User: The target is a Thoeris anti-defense Tad2 family protein from Ligilactobacillus salivarius: MYINQAVKKALKSRKGMTRENMDLILFPTSSDFGCILVVPYEKSDIPITSVRWNPKAEDLLADDWKAL

The starting binder is a nanobody: QVQLVESGGGLVQPGGSLRLSCAASGFTSSDFSKYDMGWFRQAPGQGLEAVAAIQRNGGQPYYADSVKGRFTISRDNSKNTLYLQMNSLRAEDTAVYYCAALGVRYGSIYYAEFYWGQGTLVTVSS

Backbone model:
């Protein structure tokens, strides 16, 4: 799906969104945090979080977005 | 299962203060300290706003510009509890406030989930 559809679904589900083969999960917010990044790593560790995801143009134009 | 329960909401006058608490359960005794935590809010007809976030070790917190200097996020890992001190409250702060924990489901490194509380209502009258 396109990013605008994924954001709408992620805001309802509160589970985030990602692209095919993307190694991070994004949680969109209506705030200056923007999208919160969650970087999953080894299953024995908890994820690293950050704020204000910086998209590339390719990310904004992509059609392989999914809501979780 | 992780459970988050917010408390401390209520009716307050503009310029007043409230302290919200979020009690976490379902973690092992050391696991709460390994999660980043946040406060979010939603007013009627508005989107979900991130208010404040604090990293697992009590590091440098993040604040929304609308609350900087008025709100303070903190955590007590010995009590599995997250706090939000809200000072100089304004009518615009009226919302349901949610506690959230950022985690990954065990057994799957491709799923990150936010664990959510049920919310506590803050009403700033006038």
């Amino acid at each position: 799906m396109y990013i605008n559809q994924a954001v709408k679904k992620a805001l309802k589900s509160r589970k985030g969104m990602t692209r095919e083969n993307m190694d991070l999960i994004l949680f969109p917010t209506s705030s200056d945090f923007g999208c919160i990044l969650v970087v999953p790593y080894e299953k024995s560790d908890i994820p690293i979080t950050s704020v204000r995801w910086n998209p590339k143009a390719e990310d904004l134009l992509a059609d392989d977005w999914k809501a979780l | 299962q992780v459970q988050l329960v917010e408390s401390g909401g209520g009716l307050v006058q503009p310029g007043g203060s409230l302290r919200l608490s979020c009690a976490a359960s379902g973690f092992t005794s050391s696991d709460f300290s390994k999660y980043d935590m946040g406060w979010f809010r939603q007013a009627p007809g508005q989107g979900l706003e991130a208010v404040a976030a604090i990293q697992r070790n009590g590091g440098q917190p993040y604040y929304a510009d609308s609350v900087k200097g008025r709100f303070t996020i903190s955590r007590d890992n010995s009590k599995n509890t997250l706090y939000l001190q809200m000072n100089s409250l304004r009518a615009e702060d009226t919302a349901v406030y949610y506690c959230a924990a950022l985690g990954v489901r065990y057994g799957s490194i491709y799923y990150a989930e936010f664990y959510w509380g049920q919310g506590t209502l803050v009403t700033v009258s006038s």

Where do they meet?

Reply: The structures and binding effects described here are computed predictions, not measurements. With each chain numbered sequentially, binder framework residues F40, L48, A50 and W116 cover a hydrophobic patch including target F27, F33 and I36. From the binder's loops, D36 hydrogen-bonds to target T49, Y62 meets target F33 and V51, and F114 rests against target F27 and V38. This design is our first reference.

User: What does I109T do?

Reply: Predicted binding is about the same, so the reference stays. Neither side chain at this CDR3 position holds a steady target contact, which may explain the tolerance. Binder A50 loses a backbone hydrogen bond to target S31 at no evident cost.

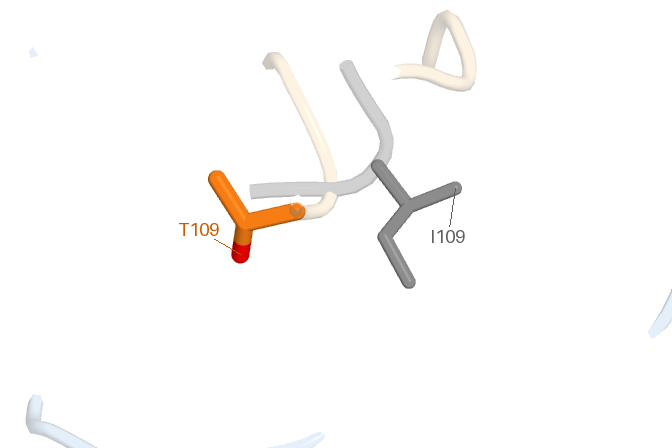
I109T is overlaid on the new pose, old side chain gray and new orange, with no target residue (blue in other close-ups) near enough to draw. Dashes in these pictures mark polar contacts in a single prediction; the text counts only contacts that most of the models share.

User: And A53M?

Reply: It is favored by the calculation and becomes the reference. In CDR2, alanine only grazes target F33, whereas methionine lies against F33, I36 and T49, probably filling hydrophobic space. Binder Q55 also gains target P47, and binder I109 now reaches target L24 and P40.

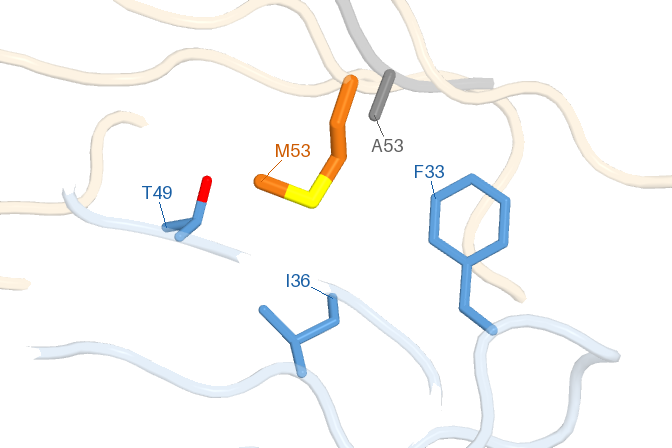
A53M is shown with target F33, I36 and T49.

User: What about M53Y+I109S?

Reply: This candidate is a poorer predicted binder. Tyrosine keeps target F33 and I36 but loses T49, while the small, polar serine gives up target D23, L24, I25 and P40. Binder D36 also loses a hydrogen bond to the target backbone. Either replacement could be responsible.

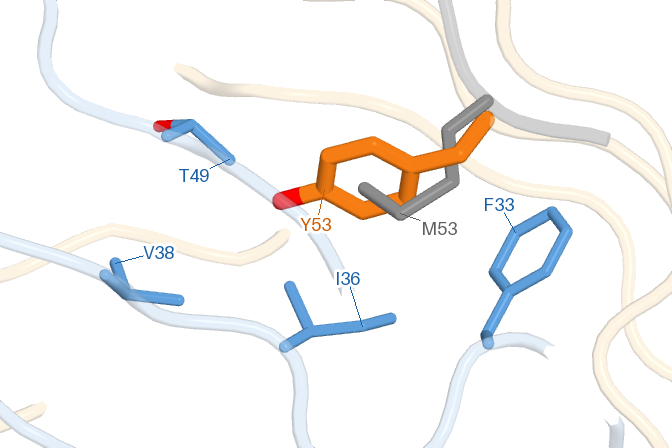
M53Y appears beside target F33, I36, V38 and T49.

User: How does Y62L+V104I fare?

Reply: The pair is expected to help, and both join A53M in the reference. Leucine in CDR2 keeps tyrosine's contacts with target F33 and V51. In CDR3, valine meets only target P40, while the longer isoleucine spans V38, V39 and P40. That wider nonpolar contact is a plausible reason, though neither replacement is tested alone.

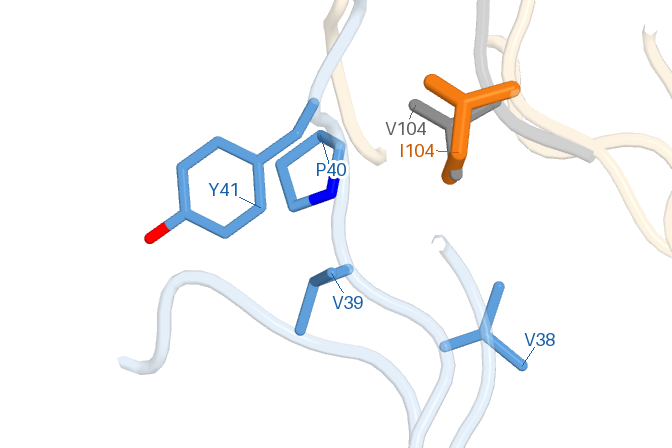
V104I is shown with target V38, V39, P40 and Y41.

User: What happens with M53Y+F114Q?

Reply: Binding becomes far less likely, by the model. In the reference, M53 contacts target F33, I36 and T49, and F114 in CDR3 contacts target K15, I25 and V38. The candidate cannot be placed reliably, so its contacts are unknown. Polar glutamine may suit that surface poorly, but tyrosine could contribute too.

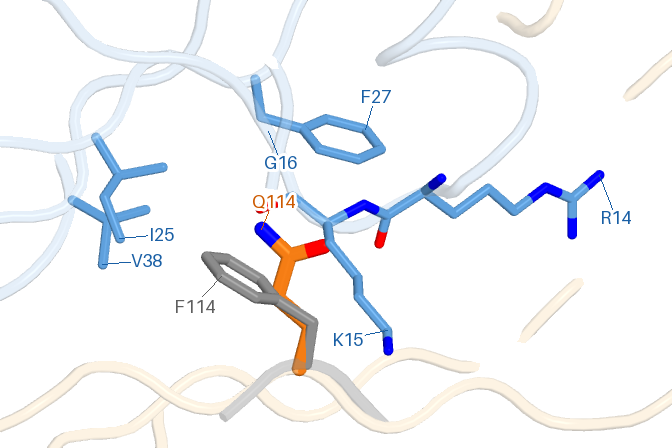
F114Q is laid onto the reference pose near target K15, I25, F27 and V38.

User: And I109L+F114K?

Reply: The calculation strongly disfavors it. No dependable pose emerges to show what becomes of I109's contacts with target D23, L24 and I25, or of F114's. A charge beside hydrophobic target I25 and V38 could be costly, although its effect cannot be separated from leucine's different branching.

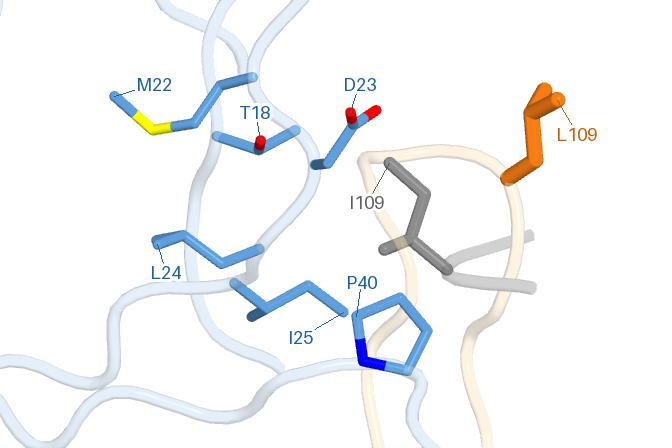
I109L is laid onto the reference pose near target D23, L24, I25 and P40.

User: Does Y106N matter?

Reply: It leaves predicted binding essentially unchanged and is not kept. This CDR3 tyrosine only brushes target E42, and asparagine only brushes Y41 and E42, suggesting a peripheral position where the ring adds little.

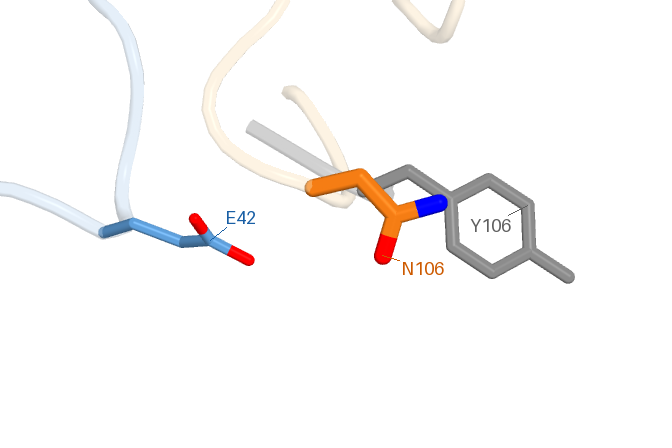
Y106N appears beside target E42.

User: What about L62Y+G103A?

Reply: Together they are expected to hurt badly. Tyrosine meets target F33 and V51 just as leucine does, while alanine in CDR3 loses glycine's faint contact with target I48. The pose shifts, separating binder I104 from target V39 and binder I109 from target L24. The loop may need glycine's small size or flexibility, but this pair cannot establish that.

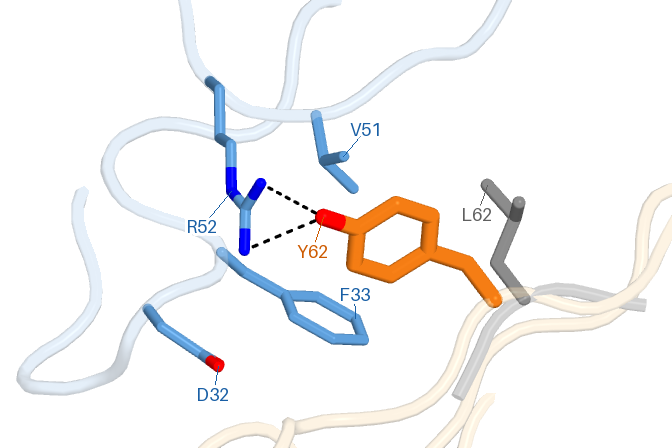
L62Y is shown with target D32, F33, V51 and R52.

User: How does D36P+F114N compare?

Reply: It is less likely to bind, by the model. Proline in CDR1 touches target P47 and T49 but cannot reproduce aspartate's hydrogen bonds to T49. Asparagine trades target K15, I25 and V38 for F27, and the binder shifts position. Both polar and hydrophobic losses may count.

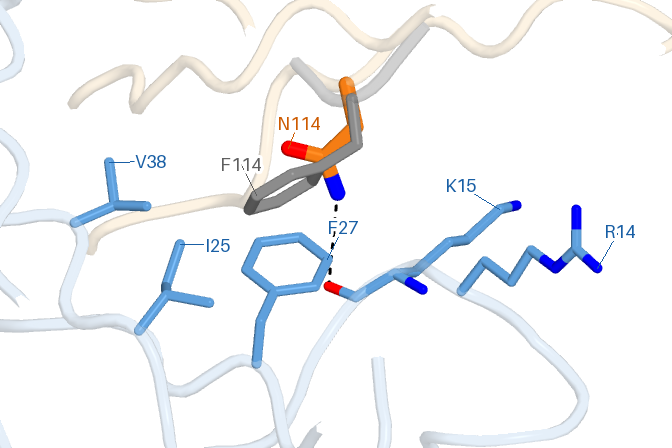
F114N appears among target K15, I25, F27 and V38.

User: What does Q55W do?

Reply: The replacement is disfavored by the calculation. This CDR2 position switches from target P47 to T49, while binder M53 loses target I36 and T49. The bulky ring seems to disturb its neighbor's fit.

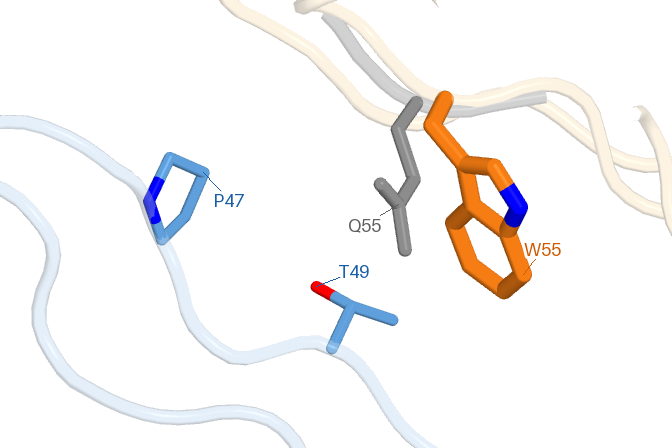
Q55W is shown with target P47 and T49.

User: And Q55L+F114V?

Reply: That makes a far poorer predicted binder. Leucine also moves from target P47 to T49, and valine meets target F27 instead of K15, I25 and V38. Binder L62 loses target V51, and binder W116 loses target F27. Hydrophobicity alone is apparently insufficient at one or both replaced positions.

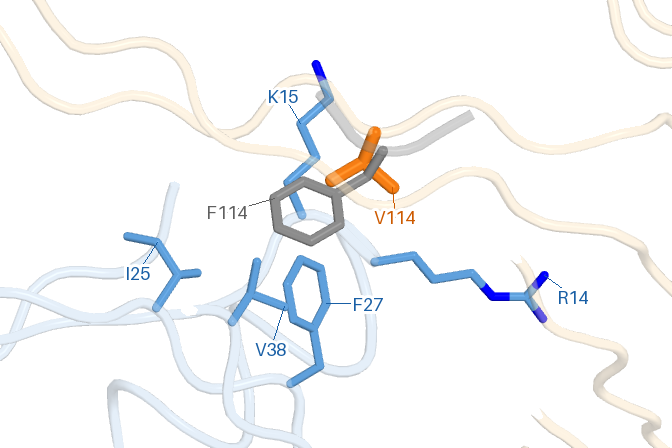
F114V appears beside target K15, I25, F27 and V38.

User: What happens with M53A+I109P?

Reply: The model makes binding much less likely. Alanine retains target T49 but no longer reaches F33 or I36. Proline keeps target I25 and exchanges D23 and L24 for T18. Losing methionine probably matters, given its earlier benefit alone, and proline may also constrain CDR3.

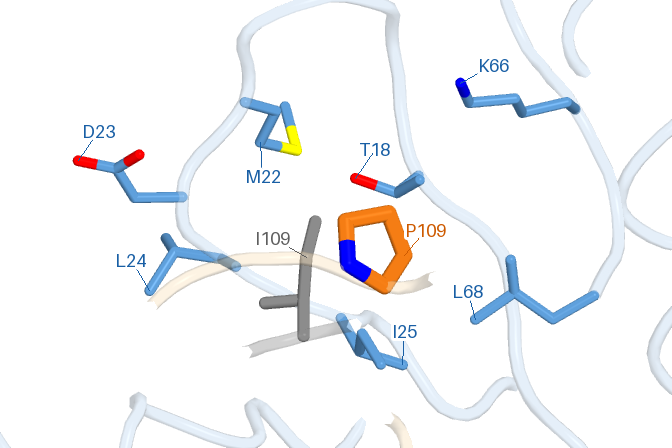
I109P is shown with target T18, D23, L24 and I25.

User: What about M53A+I104V?

Reply: It is heavily disfavored by the calculation. Alanine scarcely reaches target F33, and valine keeps target P40 without V38 or V39. Shortening both side chains likely leaves these hydrophobic patches poorly covered.

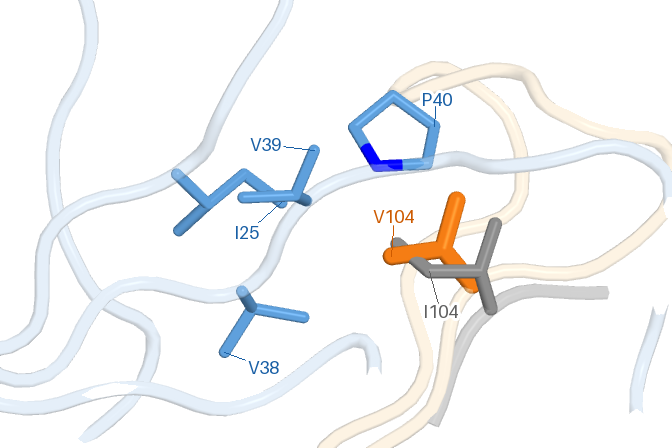
I104V appears with target I25, V38, V39 and P40.

User: How does D36K+I104F fare?

Reply: This candidate is a much poorer predicted binder. Phenylalanine keeps isoleucine's partners and adds target D23, L24 and I25, plus a backbone hydrogen bond with Y41. Lysine, however, abandons target I48 and T49 for a hydrogen bond to the L37 backbone, and binder M53 also loses T49. Disruption there may outweigh the gains, or the ring may fit badly despite touching more.

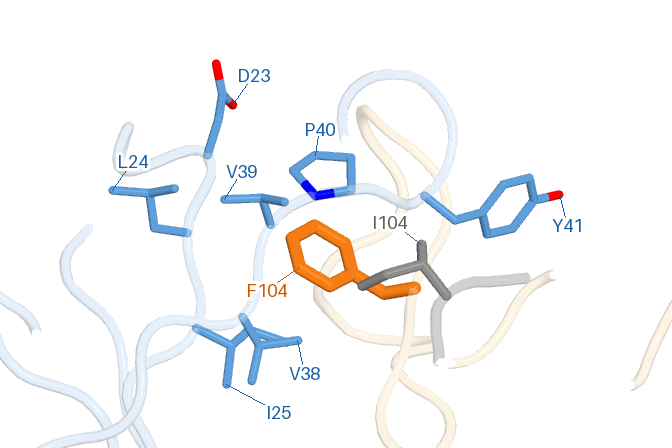
I104F is shown with target D23 to I25 and V38 to Y41.

User: And S108Y+F114P?

Reply: The pair is expected to hurt greatly. In CDR3, serine's light touch on target P40 gives way to a tyrosine with no lasting contact. Proline keeps target K15 but exchanges I25 and V38 for F27. The pose moves and binder I109 loses target L24 and I25. A new salt bridge from binder E113 to target K15 apparently cannot compensate.

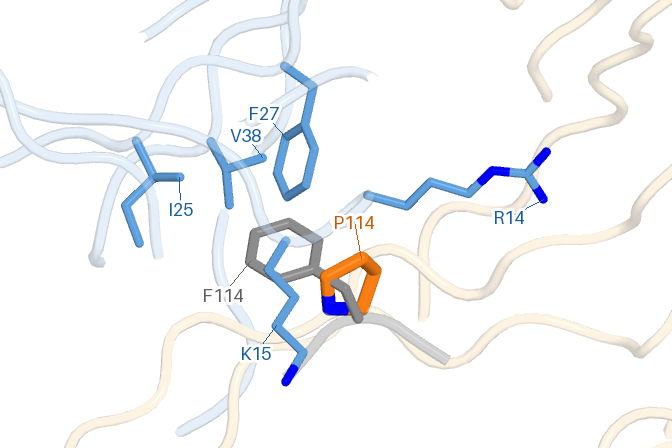
F114P appears among target K15, I25, F27 and V38.

User: What does F114Y do alone?

Reply: It makes binding far less likely, by the model. Tyrosine keeps target V38 and gains F27 but loses K15 and I25, while binder Q55 loses target P47. Only a hydroxyl is added, so this spot may tolerate little extra length or polarity.

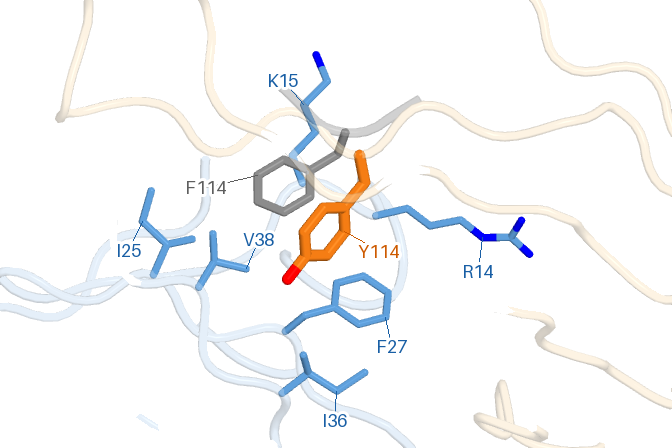
F114Y is shown with target K15, I25, F27 and V38.

User: And L102V?

Reply: The calculation strongly favors it, and it becomes the reference. Leucine in CDR3 touches target T49, whereas the shorter, beta-branched valine settles against V38 and I48. Binder R56 gains contact with target S44 and a hydrogen bond to the I46 backbone, although binder I104 loses target V39 and binder F114 loses target V38. Valine may let that target loop sit closer.

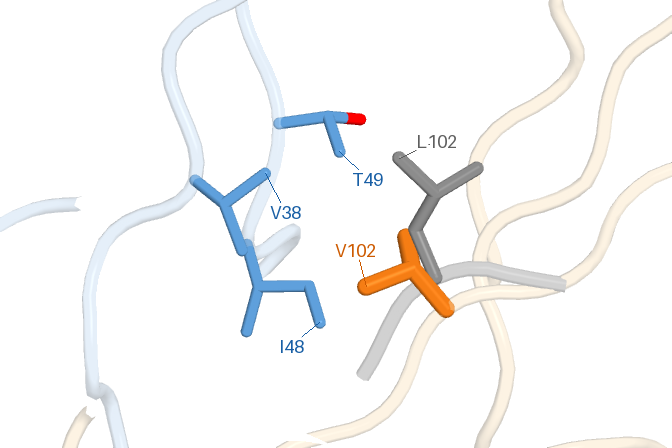
L102V appears beside target V38, I48 and T49.

User: Which design is best overall?

Reply: A53M+Y62L+L102V+V104I is a far better predicted binder than the start, with a confidently modelled interface. Its sequence is: QVQLVESGGGLVQPGGSLRLSCAASGFTSSDFSKYDMGWFRQAPGQGLEAVAMIQRNGGQPLYADSVKGRFTISRDNSKNTLYLQMNSLRAEDTAVYYCAAVGIRYGSIYYAEFYWGQGTLVTVSS

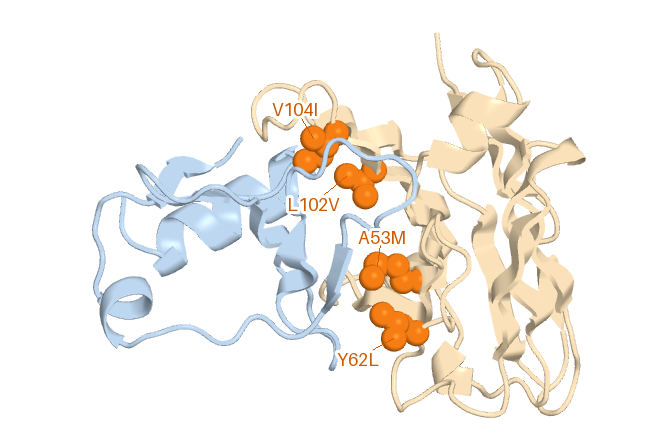
The final complex shows the target in pale blue and the binder in pale orange, with replaced side chains as orange spheres.

User: What does this target want from a binder?

Reply: The predictions favor closely fitted hydrophobic side chains. The clearest cases are a long, flexible M53 against target F33, I36 and T49, a compact V102 against target V38 and I48, and phenylalanine at 114 against target K15 and I25. Aliphatic L62, I104 and I109 cover target F33, V38, P40 and I25 between them, though their support comes from paired replacements.

Around these, the favored design keeps hydrogen bonds from binder D36 and Q55 to target T49, and from binder R56 to the target backbone at K43, S44 and I46. Framework F40, L48 and W116 cover target F27, but like R56 they are never varied.

The predictions argue against tryptophan at 55 and even tyrosine at 114. Candidates that replace D36, M53 or G103 also fare worse, though always alongside another replacement. Extra bulk or new contacts are not expected to help when they cost the existing fit.